User: The target is an ANTAR domain-containing protein from Amycolatopsis.

Target sequence: MRIAGLLGLDVLTIDLVNSAGTLELVWSDPADGPGPELDDLQYTLGDGPTLEAVEEGYTVSEPDLAATDQARWPLFLPAAMQSPARAVIAAPLQVHGETVGALTGYRATPGAMTASQSHDFHRVRQALLPLVSQSAPNGTGDGLRRYREEVQQAAEFLAATLAIPPDHALARLRAYSFRHDRSLADLARDALTRRLRLD

Starting minibinder: DDDDISDELILKFVREVLEDFKERFKRKAERILDELEDEGDENADEIKEELEEAAEEKSDKLDGPFEQYKEELKER

The predicted pose of the binder on its target:
Amino acid sequence: MRIAGLLGLDVLTIDLVNSAGTLELVWSDPADGPGPELDDLQYTLGDGPTLEAVEEGYTVSEPDLAATDQARWPLFLPAAMQSPARAVIAAPLQVHGETVGALTGYRATPGAMTASQSHDFHRVRQALLPLVSQSAPNGTGDGLRRYREEVQQAAEFLAATLAIPPDHALARLRAYSFRHDRSLADLARDALTRRLRLD
Amino acid sequence: DDDDISDELILKFVREVLEDFKERFKRKAERILDELEDEGDENADEIKEELEEAAEEKSDKLDGPFEQYKEELKER
């Protein structure tokens, strides 16, 4: 029995904020369903329910996407209506008061979750917290855009300093971050202040 | 209460997520190595084992919290 179906959902996704300060899809049920595309729309377009839950730290619930105020997600909503999705719930995954990701569910039919489904959705959310607390990178939690800008600046600086392409410099930063279990934000700052060797 | 998903089904789901996280650490290490090799990085061969070791360490860190969660469910 698929967990999404037990919750009254057609799709369930888990996103984590990665060391680059962006959302990364780490689970989708069903794996071959529309979850990855719905998730990618939000990252690509810059608005949407998962992003709102992460950025604002509260649960987002829209039982009828066709009736949702277009100003809420002006880019995500028109794109999402090209998919089967018609209802969404997105809740932040919070560890020690910091949002480290989100649990998002979609349904192909409009309608609010029942009290039992909502209760079980939050039970599932709580059950995930031990795993995400161990796998989440340490970061400032200052927001997705800030991490990305700092990492890009560091990559460009290192590229110029080392006389290598920016993509090569970024790959070196990612390798160092992964090897040493350090956030890309902290590494970017160290690189810009010349406290980091990537040799 | 009678409509609630059983603790056993939630545990099964969490275990599936845990195994997927472990696989993703391995794939992330491989992807980083591929990026370095594609750029012709002279250090790629030297850090390959370190990337693989880091992936295993990250994976091993998940086992403790999962077992603790499993024990807590036995109380219910």

All structures and outcomes here are computed predictions, not measurements.

Claim: the V17T/D20E/L36R variant binds better than the starting design. Agree or disagree?

Advisor: Disagree; it is predicted to bind far worse. On the binder's first helix, Leu36 rests against target Ala171 and Arg172, and arginine there puts two positive charges together. The more polar Thr17 loses target Leu131, while Glu20 still meets target Trp27. Repulsion and poorer hydrophobic contact may both contribute. The start remains the working design.

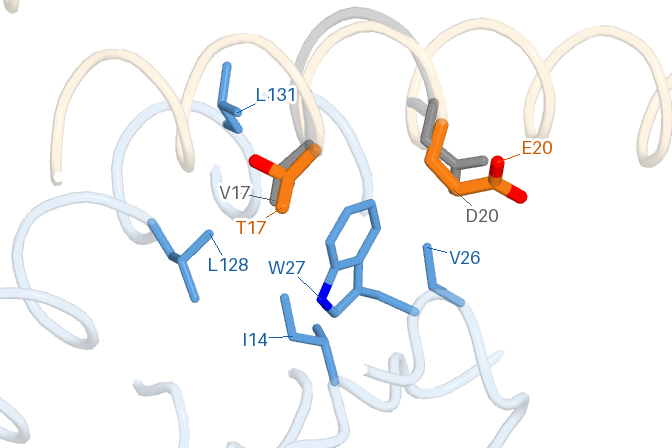
V17T/D20E near target Trp27 and Leu131, with old side chains gray, new ones orange and target residues blue. Dashes in these pictures mark polar contacts in a single prediction; only those that persist from model to model count as bonds in the text.

User: What happens to binding in the D3S/L51I/K58I/L62Y variant?

Advisor: It is predicted to fall sharply. On the binder's second helix, Ile51 loses target Phe178 and Arg179, and Ile58 gives up both Phe178 and a salt bridge to target Asp181. These losses probably outweigh new hydrogen bonds from binder Ser3 to target Asp120 and Arg123. Binder position 62 only grazes the target either way.

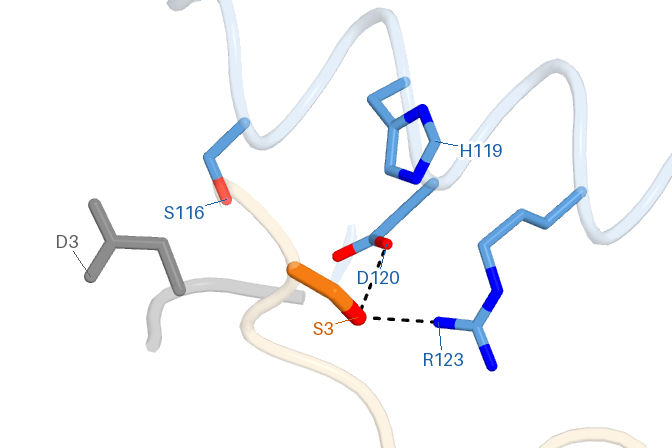
D3S near target Asp120 and Arg123, with the old binder overlaid on the new pose.

User: Choose one label for F13W/L36K/D41E: beneficial, detrimental, or neutral.

Advisor: Strongly detrimental, by prediction. The variant cannot be placed reliably, so its contacts offer no explanation. Tryptophan might crowd the hydrophobic site of binder Phe13, and Lys36 might repel target Arg172, the salt-bridge partner of the original binder Asp41.

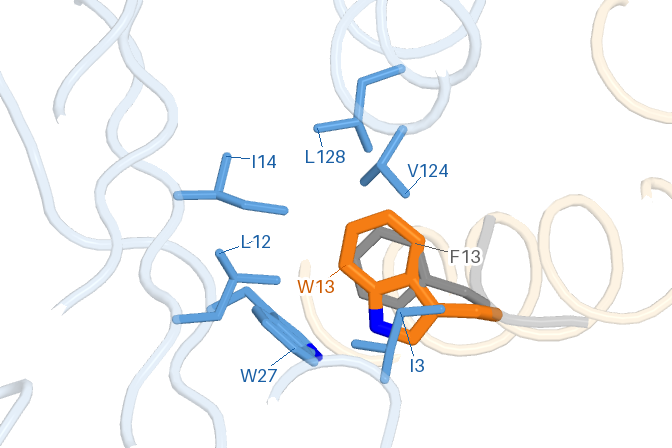
F13W among target Ile3, Trp27, Val124 and Leu128.

User: Claim: E39Y binds better than the working design. Agree or disagree?

Advisor: Disagree; predicted binding is about equal, and the swap is not kept. Binder Tyr39 lies against target Asp167 and His168, as glutamate does. Removing the negative charge beside Asp167 seems to gain little alone.

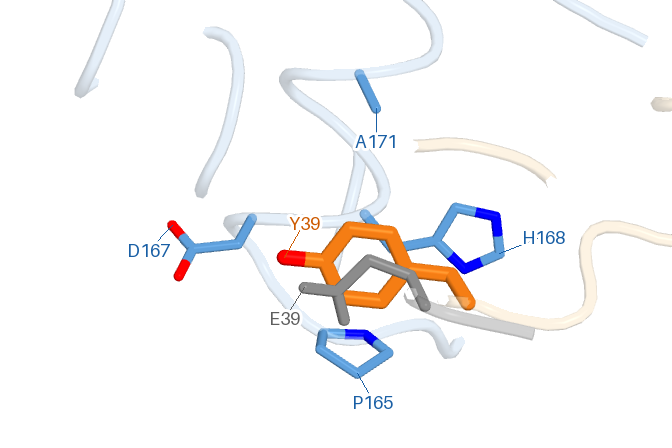
E39Y beside target Asp167 and His168.

User: What happens to binding with V14L/K28I/E39Y?

Advisor: It is predicted to rise, and this becomes the working design. On the first helix, the longer Leu14 reaches target Leu128 as well as Ala127. Ile28 offers target Phe178 a nonpolar neighbor in place of lysine, and Tyr39 keeps the same partners. Since E39Y alone is neutral, the other swaps probably matter, separately or in combination.

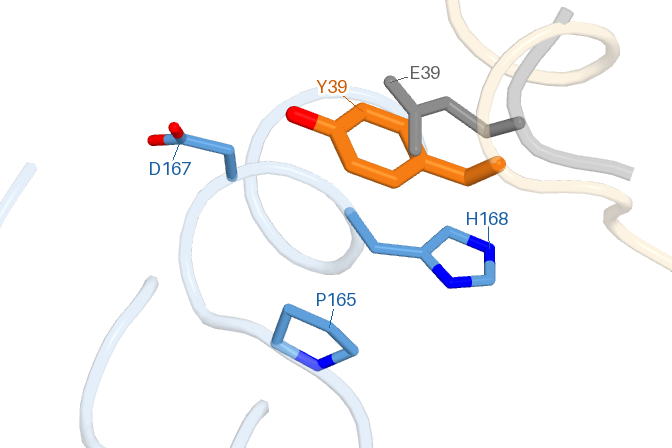
E39Y with target Pro165, Asp167 and His168.

User: Is F13V/E16W/D41F beneficial, detrimental, or neutral?

Advisor: Detrimental, with a large predicted loss. Binder Phe13 touches target Ile3, Ile14, Trp27, Val124 and Leu128, whereas valine reaches only Ile3, probably leaving the site underfilled. Binder Trp16 spreads over target Met1, Trp27 and Asp29, apparently without compensating. Binder Phe41 forfeits the hydrogen bond to target His168 and the salt bridge to Arg172.

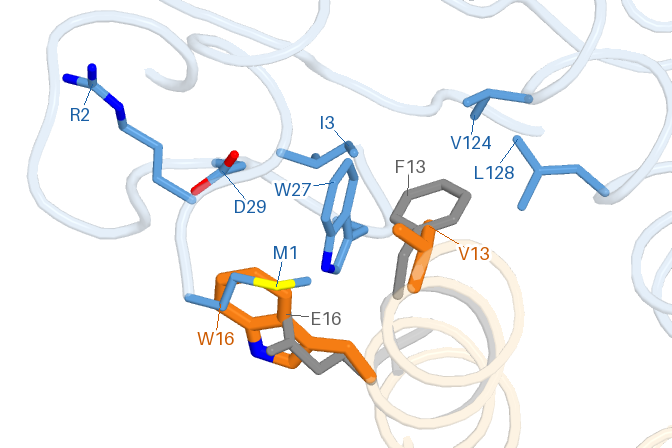
F13V/E16W near target Met1, Ile3 and Trp27.

User: Claim: I47L improves on the working design. Agree or disagree?

Advisor: Disagree; the two are modelled as about equal, so isoleucine stays. Either side chain leans from the second helix onto target Arg179, consistent with their similar size and chemistry.

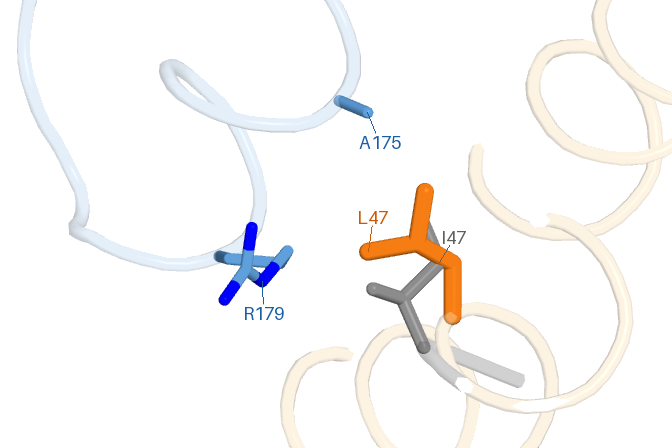
I47L near target Ala175 and Arg179.

User: How does binding respond to L14K/Y39K/D41N/I47D?

Advisor: It is expected to go down. Binder Lys14 hydrogen-bonds to the backbone of target Ala127 but loses Leu128. Binder Asp47 leaves target Arg179, and Asn41 only brushes target His168. A new salt bridge from Lys39 to target Asp167 apparently cannot repay those losses.

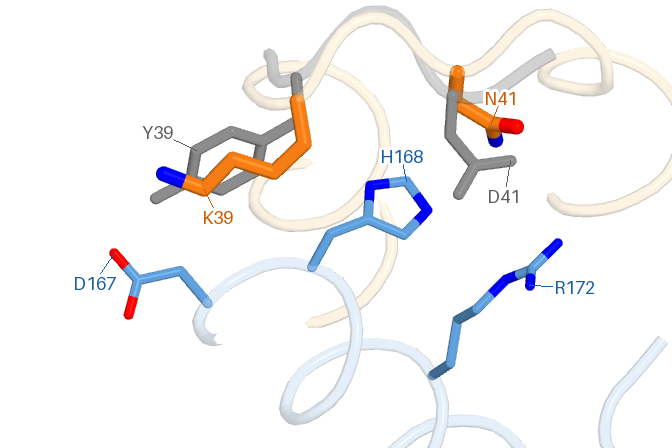
Y39K/D41N near target Asp167, His168 and Arg172.

User: Choose a label for F21L/L36V/Y39L: beneficial, detrimental, or neutral.

Advisor: Neutral in the prediction, so the working design stands. Binder Leu21 keeps target Val26, Leu131 and Ser135 but loses Leu16 and Val132. Binder Val36 scarcely reaches target Ala171, while Leu39 retains target Asp167 and His168. Smaller nonpolar residues seem tolerated here, perhaps helped by gains elsewhere, including binder Leu51 meeting target Phe178.

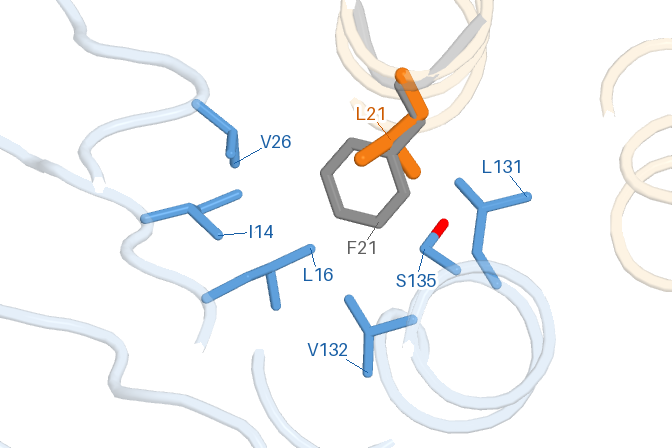
F21L among target Leu16, Val26, Leu131 and Val132.

User: Claim: D1S makes a better binder. Agree or disagree?

Advisor: Disagree; computed binding is about the same, and the swap is dropped. At the binder's tip, aspartate has no stable partner and serine merely skims target Ser116.

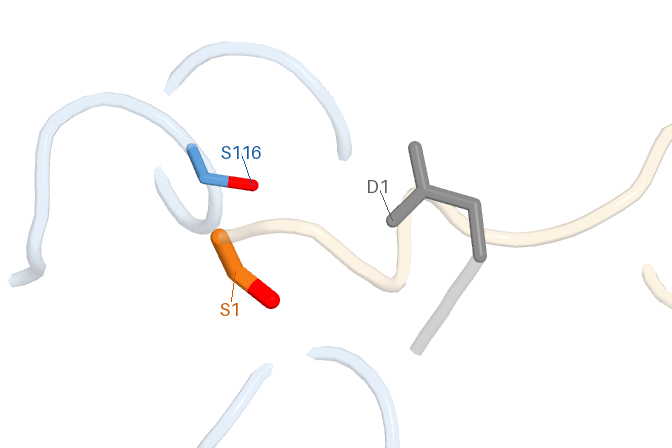
D1S near target Ser116, with the old binder overlaid on the new pose.

User: What happens to binding in the I5R/L14F/R24E variant?

Advisor: It is predicted to drop steeply. Binder Arg24 forms a salt bridge with target Glu24, so the swap turns attraction into likely repulsion. In the binder's opening loop, Arg5 bonds to target Ser116 and Asp120 but abandons the hydrophobic Ile3, Leu6 and Leu7. Binder Phe14 trades target Leu128 for Leu131. Any of these could contribute.

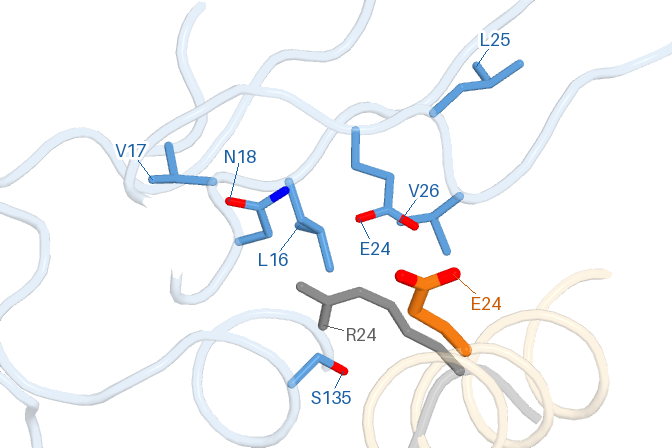
R24E near target Leu16, Glu24 and Val26.

User: Is Y69T beneficial, detrimental, or neutral?

Advisor: Beneficial, by prediction, and it joins the working design. On the second helix, Thr69 settles against target Ala127, which tyrosine hardly reaches, and binder Leu51 picks up target Phe178. The smaller residue may let the helix seat better, though these modest changes leave the cause uncertain.

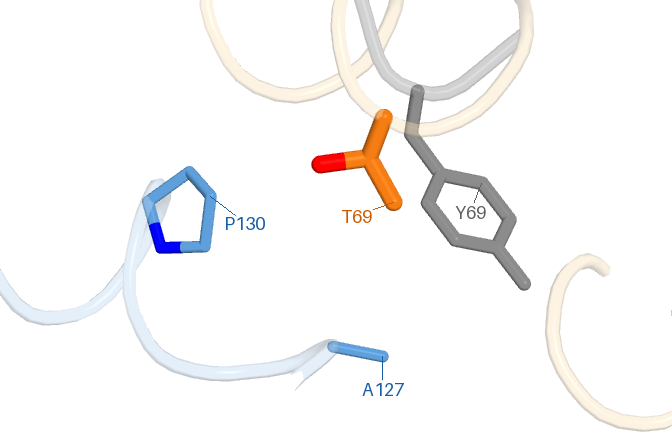
Y69T beside target Ala127 and Pro130.

User: Claim: F13H/V17F/K58R binds better than the working design. Agree or disagree?

Advisor: Disagree; modelled binding is far worse. Binder His13 shifts toward target Met1 and Arg2, keeping Ile3 but leaving Ile14, Trp27, Val124 and Leu128. Binder Phe17 adds target Leu131, and Arg58 keeps the salt bridge to target Asp181 but loses a hydrogen bond to Phe178's backbone. Withdrawing from the hydrophobic site is a plausible cause, though it is not isolated.

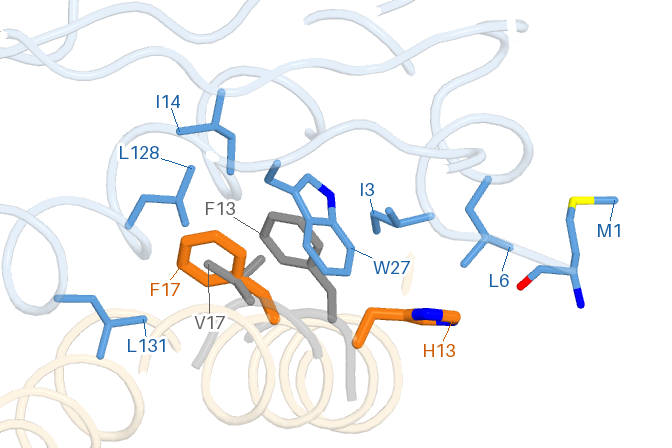
F13H/V17F near target Met1, Ile3, Trp27 and Leu131.

User: What does I5M/I47Y/L51F/K61T do to binding?

Advisor: Predicted binding goes down. Binder Met5 adds target Val124 but loses a backbone hydrogen bond to Asp120. On the second helix, Tyr47 keeps target Arg179, Phe51 loses target Phe178, and Thr61 exchanges a salt bridge with target Asp181 for a hydrogen bond to Gln134. Binder Phe25 also leaves Phe178, so poorer coverage of that ring may matter.

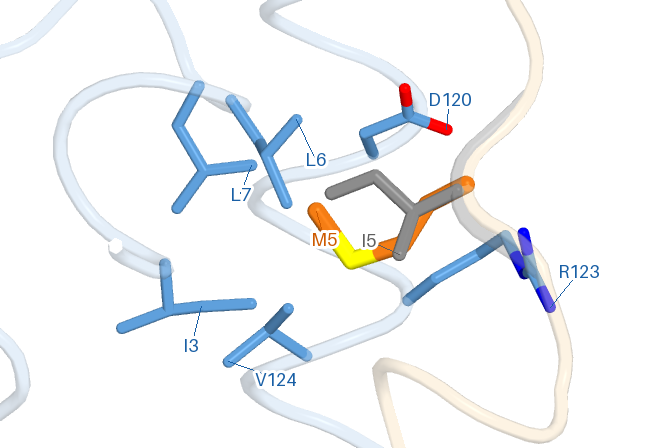
I5M among target Leu6, Leu7, Asp120 and Val124.

User: Pick a label for D4R/V17I/L51V: beneficial, detrimental, or neutral.

Advisor: Detrimental, as computed. Binder Arg4 removes a like-charge pairing with target Asp120, but the shorter Val51 loses target Ala175. Binder Ile17 keeps its partners, yet its bulk may nudge neighboring Phe13, which loses target Ile14.

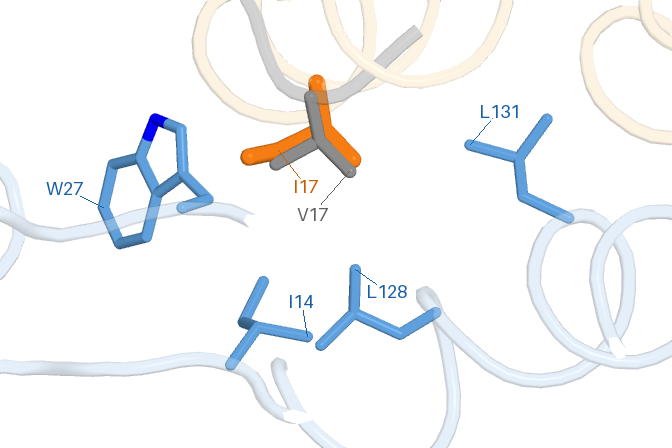
V17I among target Ile14, Trp27 and Leu128.

User: Claim: D4G beats the working design. Agree or disagree?

Advisor: Disagree; predicted binding is about level, so aspartate stays. Glycine removes the binder loop's charge beside target Asp120 and makes little contact itself, suggesting that this repulsion costs little.

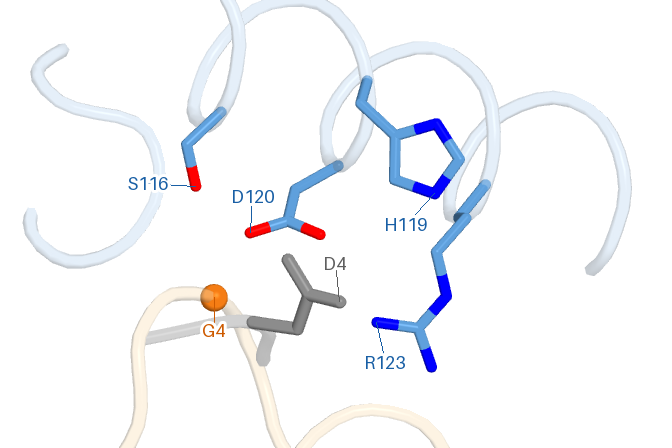
D4G near target Ser116 and Asp120.

User: What happens to binding with D7N/D20A/I47L/P65T?

Advisor: It is predicted to go up, and this becomes the working design. Binder Asn7 replaces a salt bridge to target Arg123 with a hydrogen bond, while binder Asp3 takes up a salt bridge to that arginine. Ala20 still meets target Trp27, which gains a hydrogen bond from binder Glu16. Leu47 keeps target Arg179, and Thr65 keeps target Pro130 and Gln134. Alanine suits helices better than aspartate, and removing proline may relax the second helix, but no single swap can take the credit.

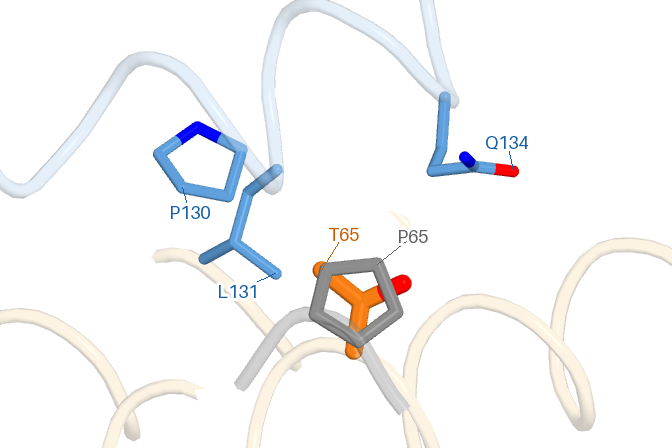
P65T beside target Pro130 and Gln134.

User: Is D4G/A29S/D41L beneficial, detrimental, or neutral?

Advisor: Neutral, by prediction, and not carried forward. Binder Gly4 loses a hydrogen bond to target Ser116, and Ser29 stays against target Phe178. Leu41 gives up target His168 and Arg172 entirely, which suggests that the earlier losses in variants changing binder Asp41 owe more to their other swaps.

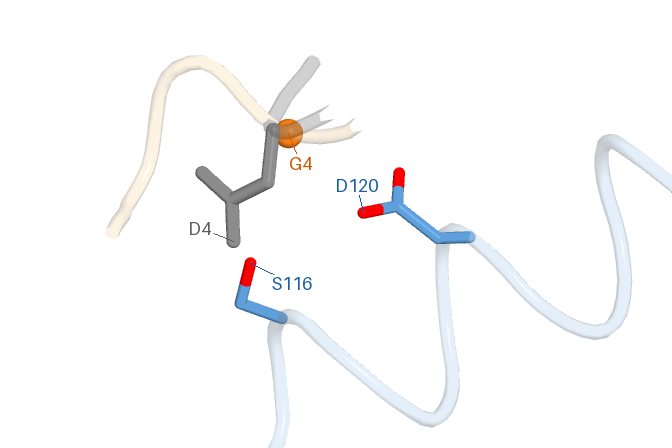
D4G with target Ser116 and Asp120.

User: Which design comes out best overall?

Advisor: The one carrying D7N/V14L/D20A/K28I/E39Y/I47L/P65T/Y69T. It is predicted to bind far better than the start, with a confidently modelled interface.

Final sequence: DDDDISNELILKFLREVLEAFKERFKRIAERILDELEDYGDENADELKEELEEAAEEKSDKLDGTFEQTKEELKER

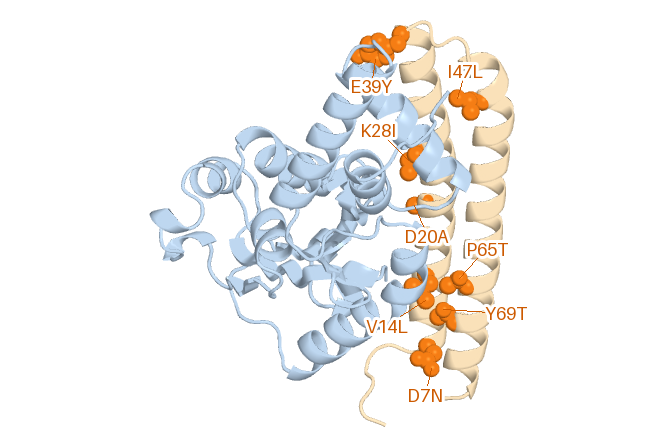
The final complex, with the target pale blue, the binder pale orange and side chains that differ from the start as orange spheres.

User: What does this target want from a binder?

Advisor: The predictions favor well-fitted nonpolar side chains on two surfaces. Around target Ile3, Ile14, Trp27 and Leu128, they favor binder Phe13, Leu14 and Val17, with a small Ala20 alongside and Ile5 covering nearby target Leu6 and Leu7. Around target Ala175 and Phe178, they favor binder Ile28 and Leu51. At the edges, the best design keeps positive charges: binder Arg24 for target Glu24, and Lys58 and Lys61 for target Asp181. Threonine is preferred to tyrosine at binder position 69, while positions 1, 4, 39 and 41 tolerate some change.

The predictions disfavor resizing binder Phe13, Val17 or Leu51, trading hydrophobic contacts for charged ones, and placing like charges beside target Glu24 or Arg172. Most of these preferences come from combined swaps, so the role of each position remains an inference.